Q: What surface does this nanobody cover on its target, gamma-aminobutyric acid receptor-associated protein?

A: It covers a patch of helix, strand and loops, where aromatic and aliphatic side chains lie among charged ones and exposed backbone. All structures and binding outcomes here are computational estimates, and none has been measured.

Q: The target sequence is: MKFVYKEEHPFEKRRSEGEKIRKKYPDRVPVIVEKAPKARIGDLDKKKYLVPSDLTVGQFYFLIRKRIHLRAEDALFFFVNNVIPPTSATMGQLYQEHHEEDFFLYIAYSDESVYGL

The starting nanobody is: QVQLQESGGGLVQAGGSLRLSCAASGRTVSDFDVGWFRQAPGKEREFVAAIRSGSGSTYDADSVKGRFAISRDNAKNTVYLQMNSLKPEDTAVYYCAAVDRYRYGGGIRVDQYWGQGTQVTVSS

Folding the sequences together gives this model.
Amino acid sequence: MKFVYKEEHPFEKRRSEGEKIRKKYPDRVPVIVEKAPKARIGDLDKKKYLVPSDLTVGQFYFLIRKRIHLRAEDALFFFVNNVIPPTSATMGQLYQEHHEEDFFLYIAYSDESVYGL
Amino acid sequence: QVQLQESGGGLVQAGGSLRLSCAASGRTVSDFDVGWFRQAPGKEREFVAAIRSGSGSTYDADSVKGRFAISRDNAKNTVYLQMNSLKPEDTAVYYCAAVDRYRYGGGIRVDQYWGQGTQVTVSS
């Protein structure tokens, strides 16, 4: 999956920042959230989030829905490494399984159940 | 919950054809968005084709457009991927996946279910 954050920030800077965040805030995880390509859905005003490890994916899902002003009937899907994470998982579990070598977790969102549609 | 079983993979020469099957059990397959994905060694899993729940609208990745076709047979509770004009770069493990979106306990739940995968090998 492609992320604008990676294009705008060199790997060495991202890794240094991600490592510092994890050491300073061991009960939180740094997450980059971006709209998937071709998605017909609202934009987020920021990409970087520091979230509690015990926050569920479902709770983060609700937070993102509110930030992009989705109605109850509007579809929203998250993608991590091209798969939809279960809403019952915690952000800490998702981070442990899927964080990249820069110590960030990358999540794309879309109105479609397939990334890039 | 739904269980998915892929079949139909194998060895085929370039230019050949295969049809993959994704048989669903436990739930009706037309209730899900169903997709085919593939993963070659050392590469990320990539989207191939999808069929939307209910309507049956289909979508194809650019890399397979005009060569692969996804379809659904509701009587057999099965989704198919017809693969024509196969190329060595189509060599991968192919997975089907089903996406369910539903309300439970006052909240929205999203679950994705995967098959075990079937190997497709295209020789030159």

How do they meet?

A: Numbering runs sequentially along each chain, with no antibody scheme. In the binder's CDR3, V99, R101 and V110 rest on target F77, while V99, V110 and Q112 touch target I84. Near the target's C-terminus, binder D33 hydrogen-bonds to S113, binder R52 forms a salt bridge with E112, and framework F47 lies against V114 and L117. Each round changes the template, the best design so far.

Q: What does I108V/R109H do?

A: It is predicted to impair binding. These CDR3 residues only graze the target, I108 near Y61 and R65, and R109 near T87. The variant has no reliable pose, and such faint contacts do not explain the loss.

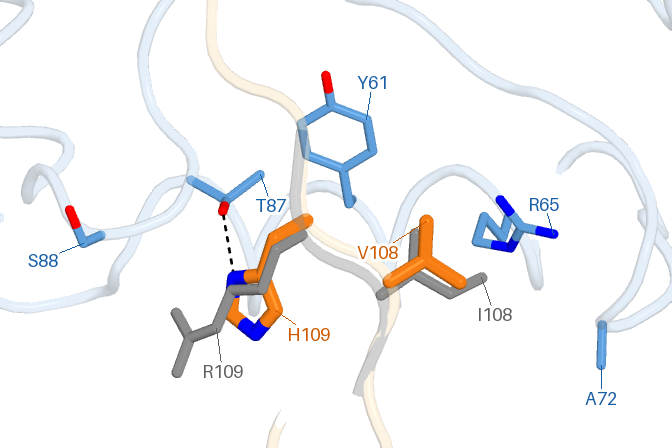
I108V/R109H near target Y61, R65 and T87, with old side chains gray, new ones orange and target residues blue. Dashes in these pictures mark polar contacts in a single prediction; the text goes by what most predictions agree on, which may be fewer bonds.

Q: And R101L?

A: Predicted binding is far weaker. Binder R101 lies against target F77, and with leucine no dependable pose emerges. A hydrophobic side chain alone may not suffice beside this ring.

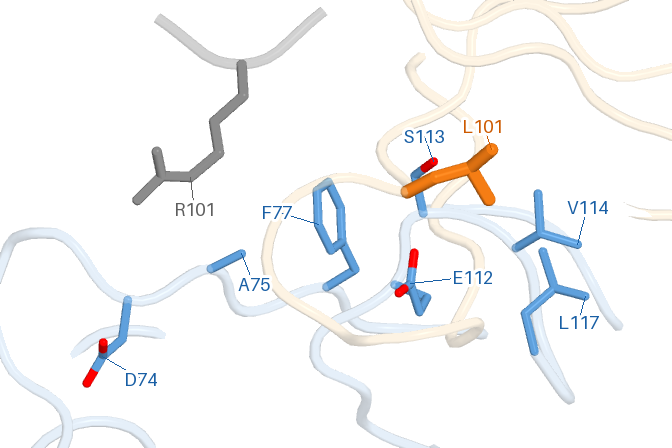
R101L laid onto the earlier pose, near target D74, A75 and F77.

Q: What about R101Q/I108H?

A: The pair is predicted to stabilize the complex and becomes the template. Binder Q101 keeps the F77 contact and adds a hydrogen bond to the target's L76 backbone, which a leucine side chain cannot make. H108 settles against target Y61, R65 and L76, where isoleucine made little contact. Binder R103 also reaches the target's A72 backbone and E73, though it nears the like-charged R65. Either replacement could be responsible.

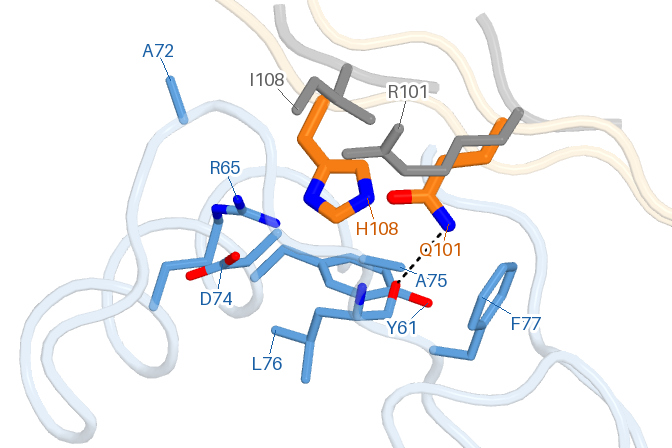
R101Q/I108H with target Y61, R65, L76 and F77.

Q: How does R109Q/V110I fare?

A: It is predicted to be deleterious. Both new CDR3 residues hydrogen-bond to target T87, but I110 lacks valine's contact with I84, and binder R103 leaves E73. The lost packing may outweigh the added bonds.

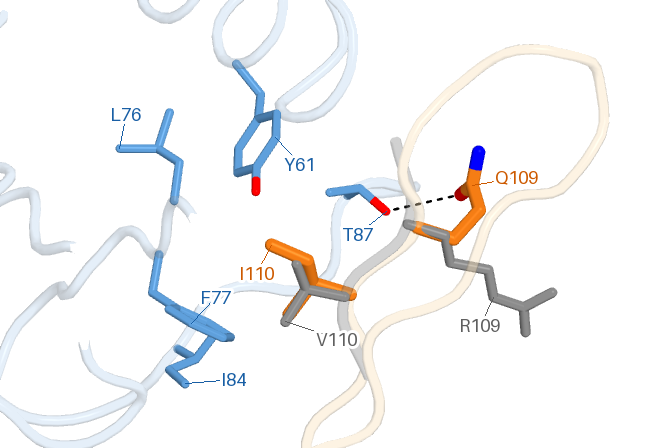
R109Q/V110I with target Y61, F77, I84 and T87.

Q: What happens in CDR2 with R52T/Y59F?

A: Predicted binding is weaker. Short, uncharged threonine gives up the salt bridge to target E112. The nanobody adopts a different pose, with binder residue 59 moving from target L117 to F62 and R65. The salt bridge may help fix the orientation, though it is not the only change.

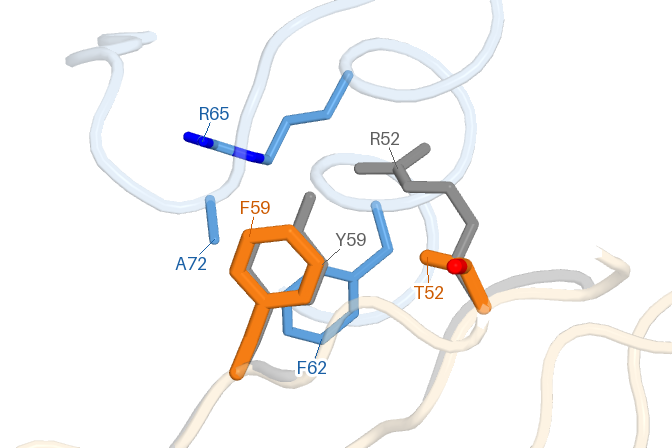
R52T/Y59F near target F62, R65 and A72, with the old binder laid onto the new pose.

Q: And V99F, in CDR3?

A: It is predicted to destabilize the complex severely. Binder V99 fits among target F77, I84 and S113, and phenylalanine yields no credible pose. The ring is probably too large for that space.

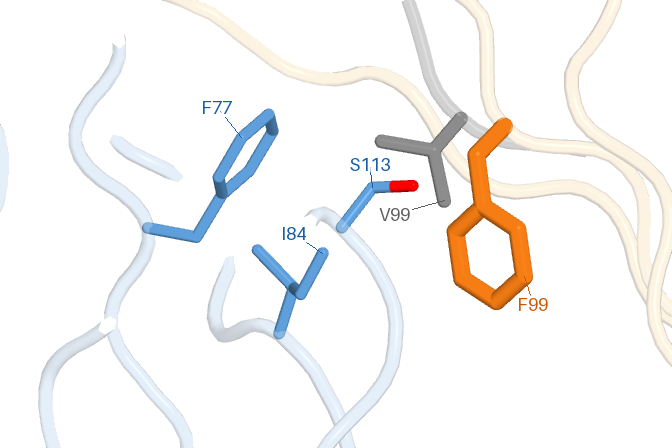
V99F with target F77, I84 and S113.

Q: What comes of Y59L/Q112F?

A: This is predicted to impair binding greatly. In the template, binder Y59 touches target L117, and binder Q112 both packs against I84 and hydrogen-bonds to its backbone. Phenylalanine cannot supply that side-chain bond, a possible cause, but the variant's pose is too uncertain to tell.

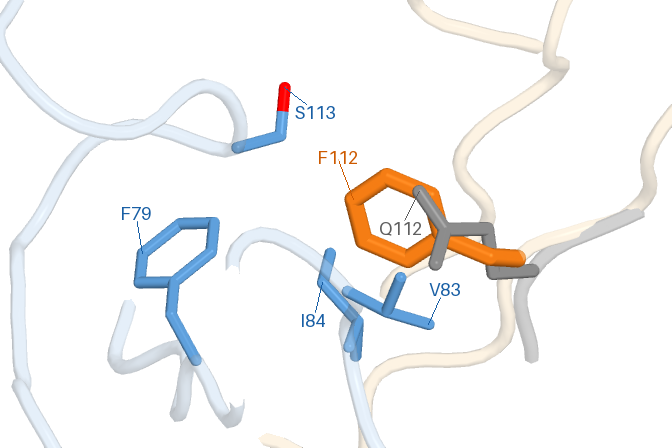
Q112F laid onto the earlier pose, near target F79, V83 and I84.

Q: What about R103Y/H108E?

A: Predicted binding is much weaker. Removing binder R103 and adding an acid might seem to suit target R65. However, R103 bonds to the target backbone at A72 and E73, and H108 packs against Y61, R65 and L76. Both residues are lost together, and no trustworthy pose remains.

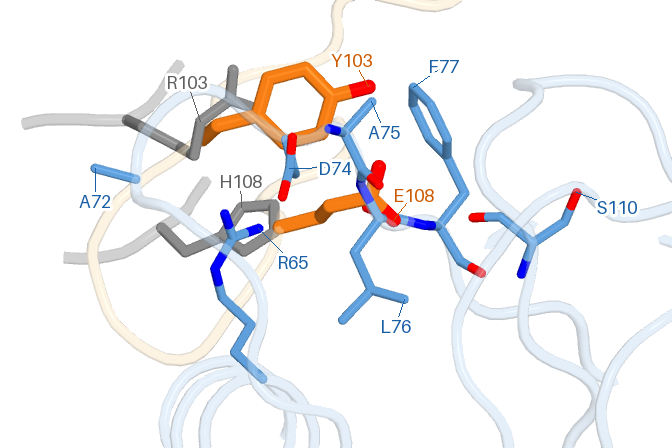
R103Y/H108E laid onto the earlier pose, near target R65, A72 and L76.

Q: And A50K, in CDR2?

A: It is predicted to improve binding and joins the template. Alanine only brushes target V114, whereas lysine reaches far enough to form a salt bridge with E112, hydrogen-bond to S113 and lie along L117. Binder Y59 also engages E112. These gains apparently outweigh binder D33 nearing that same acid and binder Q112 losing its packing on I84.

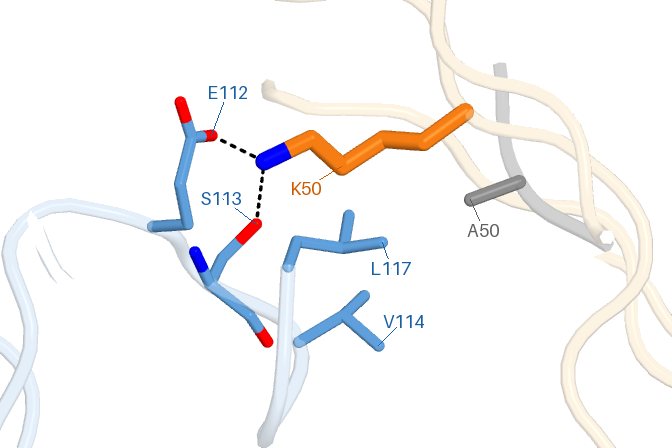
A50K with target E112, S113, V114 and L117.

Q: What does K50A/Q101K do?

A: It is predicted to be strongly deleterious. The pose shifts, and binder positions 50 and 59 lose their bonds to target E112. K101 still touches target F77 but lacks glutamine's A75 contact and L76 backbone bond. Both losses probably count, and new bonds to target N82 and I84 do not make up for them.

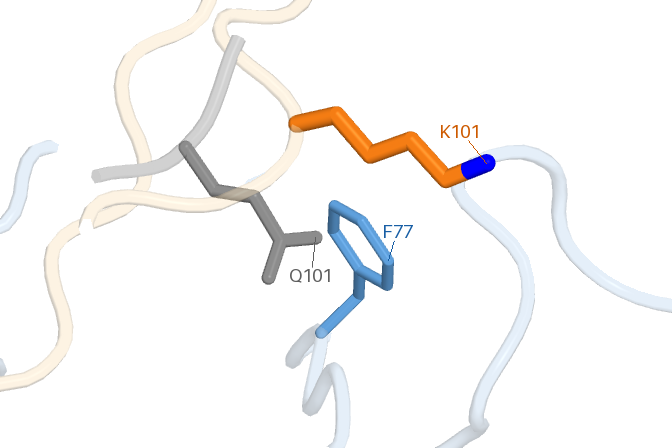
Q101K beside target F77, with the old binder laid onto the new pose.

Q: How about G106N/H108L?

A: Predicted binding weakens. In CDR3, G106 scarcely reaches target F62, and N106 adds a hydrogen bond to target Q59. L108 keeps Y61 and gains F62 and a backbone bond to G58, but leaves R65. Binder R103 also loses packing on R65 and A72. The loop may be trading away the more useful contacts.

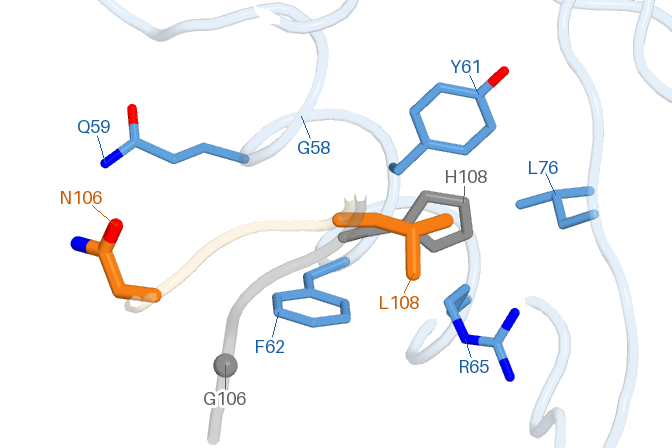
G106N/H108L with target G58, Q59, Y61, F62 and R65.

Q: And V99T/H108I?

A: This is predicted to destabilize the complex. Threonine is about valine's size but more polar, and binder T99 loses target I84 while keeping F77 and S113. I108 retains Y61 and R65 and adds a backbone bond to G58. The missing hydrophobic contact is a plausible cause, though neither replacement is tested alone.

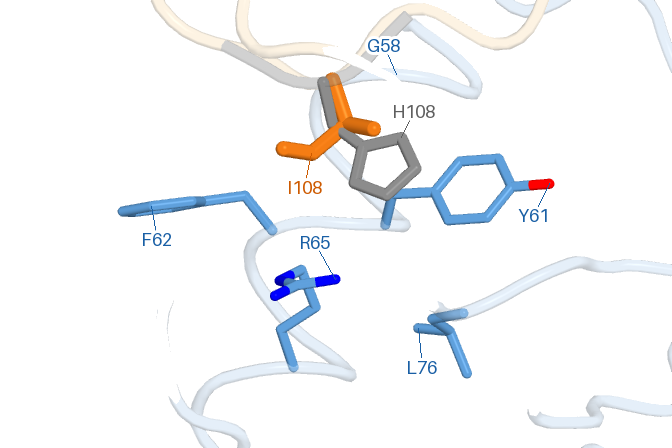
H108I with target G58, Y61 and R65.

Q: What follows from Y59G/R103L?

A: The pair is predicted to impair binding. Glycine abandons binder Y59's contacts with target E112 and L117, and binder K50 loses its bond to S113. L103 removes the like-charge pairing with target R65, but also the bond to the A72 backbone. Extra contacts from binder H108 apparently do not compensate.

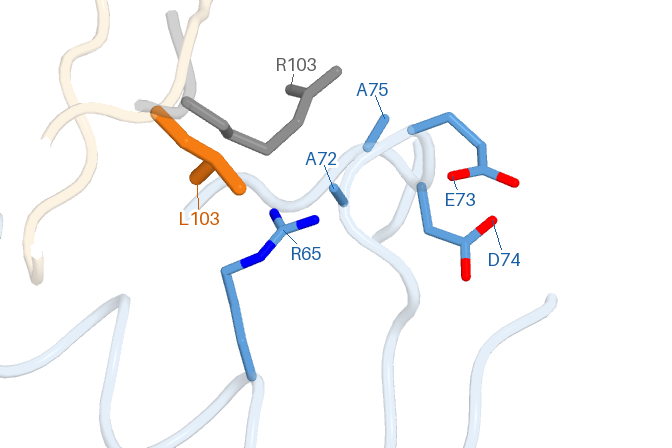
R103L with target R65, A72 and E73.

Q: What about G106Y?

A: It is predicted to be neutral, so the template stands. Tyrosine rests on target F62, which glycine hardly touches, and binder H108 gains contact with G58. The contacts do not show why this extra packing brings no clear benefit.

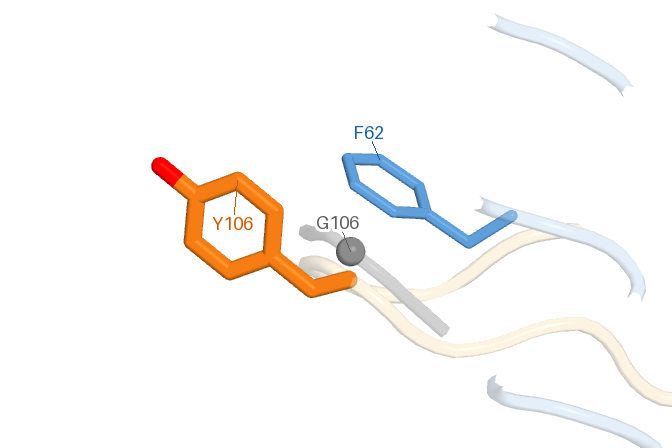
G106Y beside target F62.

Q: And G106Y/H108Q?

A: Predicted binding is stronger, and both replacements enter the template. Binder Y106 again meets target F62. Q108 keeps histidine's Y61 contact and adds hydrogen bonds to R65 and the L76 backbone, as suits an amide that both accepts and donates. Since G106Y alone is predicted to be neutral, glutamine appears decisive, at least alongside tyrosine.

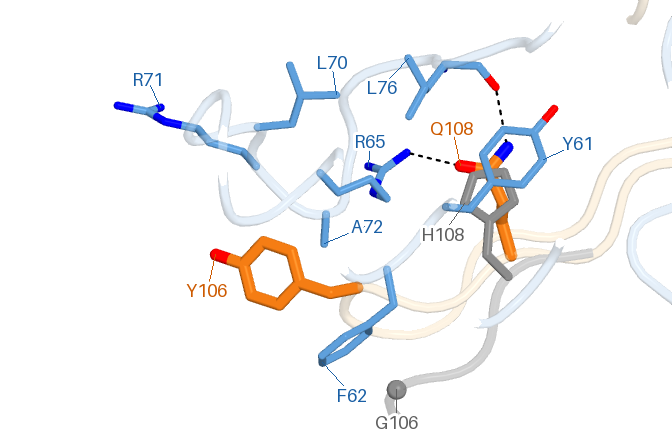
G106Y/H108Q with target Y61, F62, R65 and L76.

Q: What does V99T/Q108I do?

A: It is predicted to be highly deleterious. Binder T99 again loses target I84, although V110 picks up that contact. I108 touches target Y61 and R65 and bonds to G58 through its backbone, but cannot make glutamine's two side-chain hydrogen bonds. Their loss may explain why the drop exceeds that with V99T/H108I.

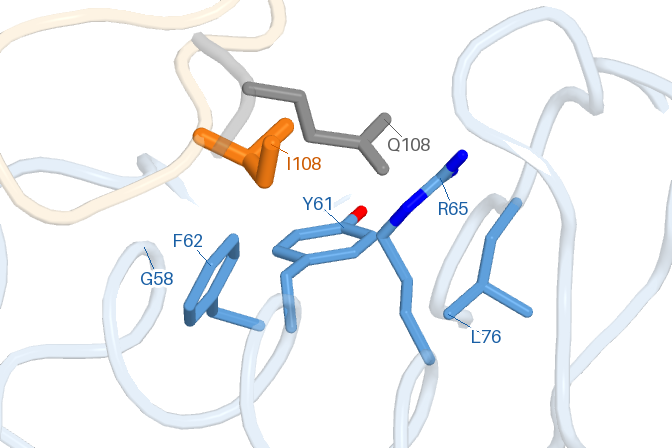
Q108I with target G58, Y61, R65 and L76.

Q: Which design comes out best overall?

A: The one carrying A50K/R101Q/G106Y/I108Q. Its predicted binding is far stronger than the starting nanobody's, and its interface is modelled with confidence.

Its sequence is: QVQLQESGGGLVQAGGSLRLSCAASGRTVSDFDVGWFRQAPGKEREFVAKIRSGSGSTYDADSVKGRFAISRDNAKNTVYLQMNSLKPEDTAVYYCAAVDQYRYGYGQRVDQYWGQGTQVTVSS

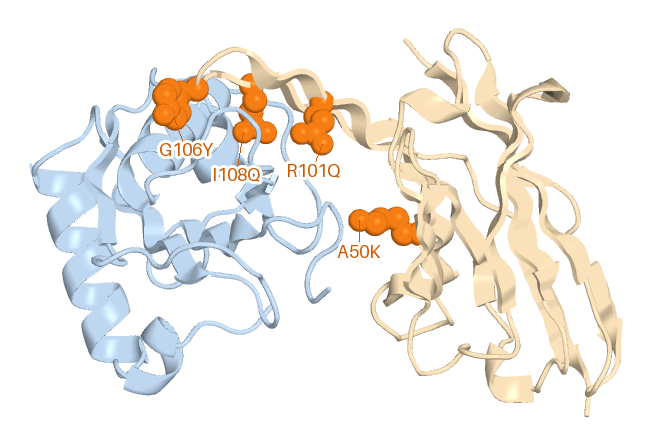
The final complex, with the target pale blue, the binder pale orange and side chains that differ from the start as orange spheres.

Q: What does this target want from a binder?

A: The predictions favor compact hydrophobic residues around target F77 and I84, namely valines at binder positions 99 and 110, with binder Q112 bonding to the I84 backbone. They favor glutamine at 101 against target F77, and at 108, where it packs on Y61 and bonds to R65 and the L76 backbone. Binder Y106 covers target F62, with no predicted gain alone.

At the target's C-terminal loop, they favor long, positive side chains, with binder K50 and R52 pairing with E112. Binder D33 holds S113, and framework F37 and F47 cover V114.

They disfavor a bulky ring at binder position 99 and leucine at 101. With less certainty, because the replacements come in pairs, they disfavor threonine at 99, an aliphatic or acidic residue at 108, and giving up binder R52, Y59, Q112 or R103, even though R103 sits near a like charge.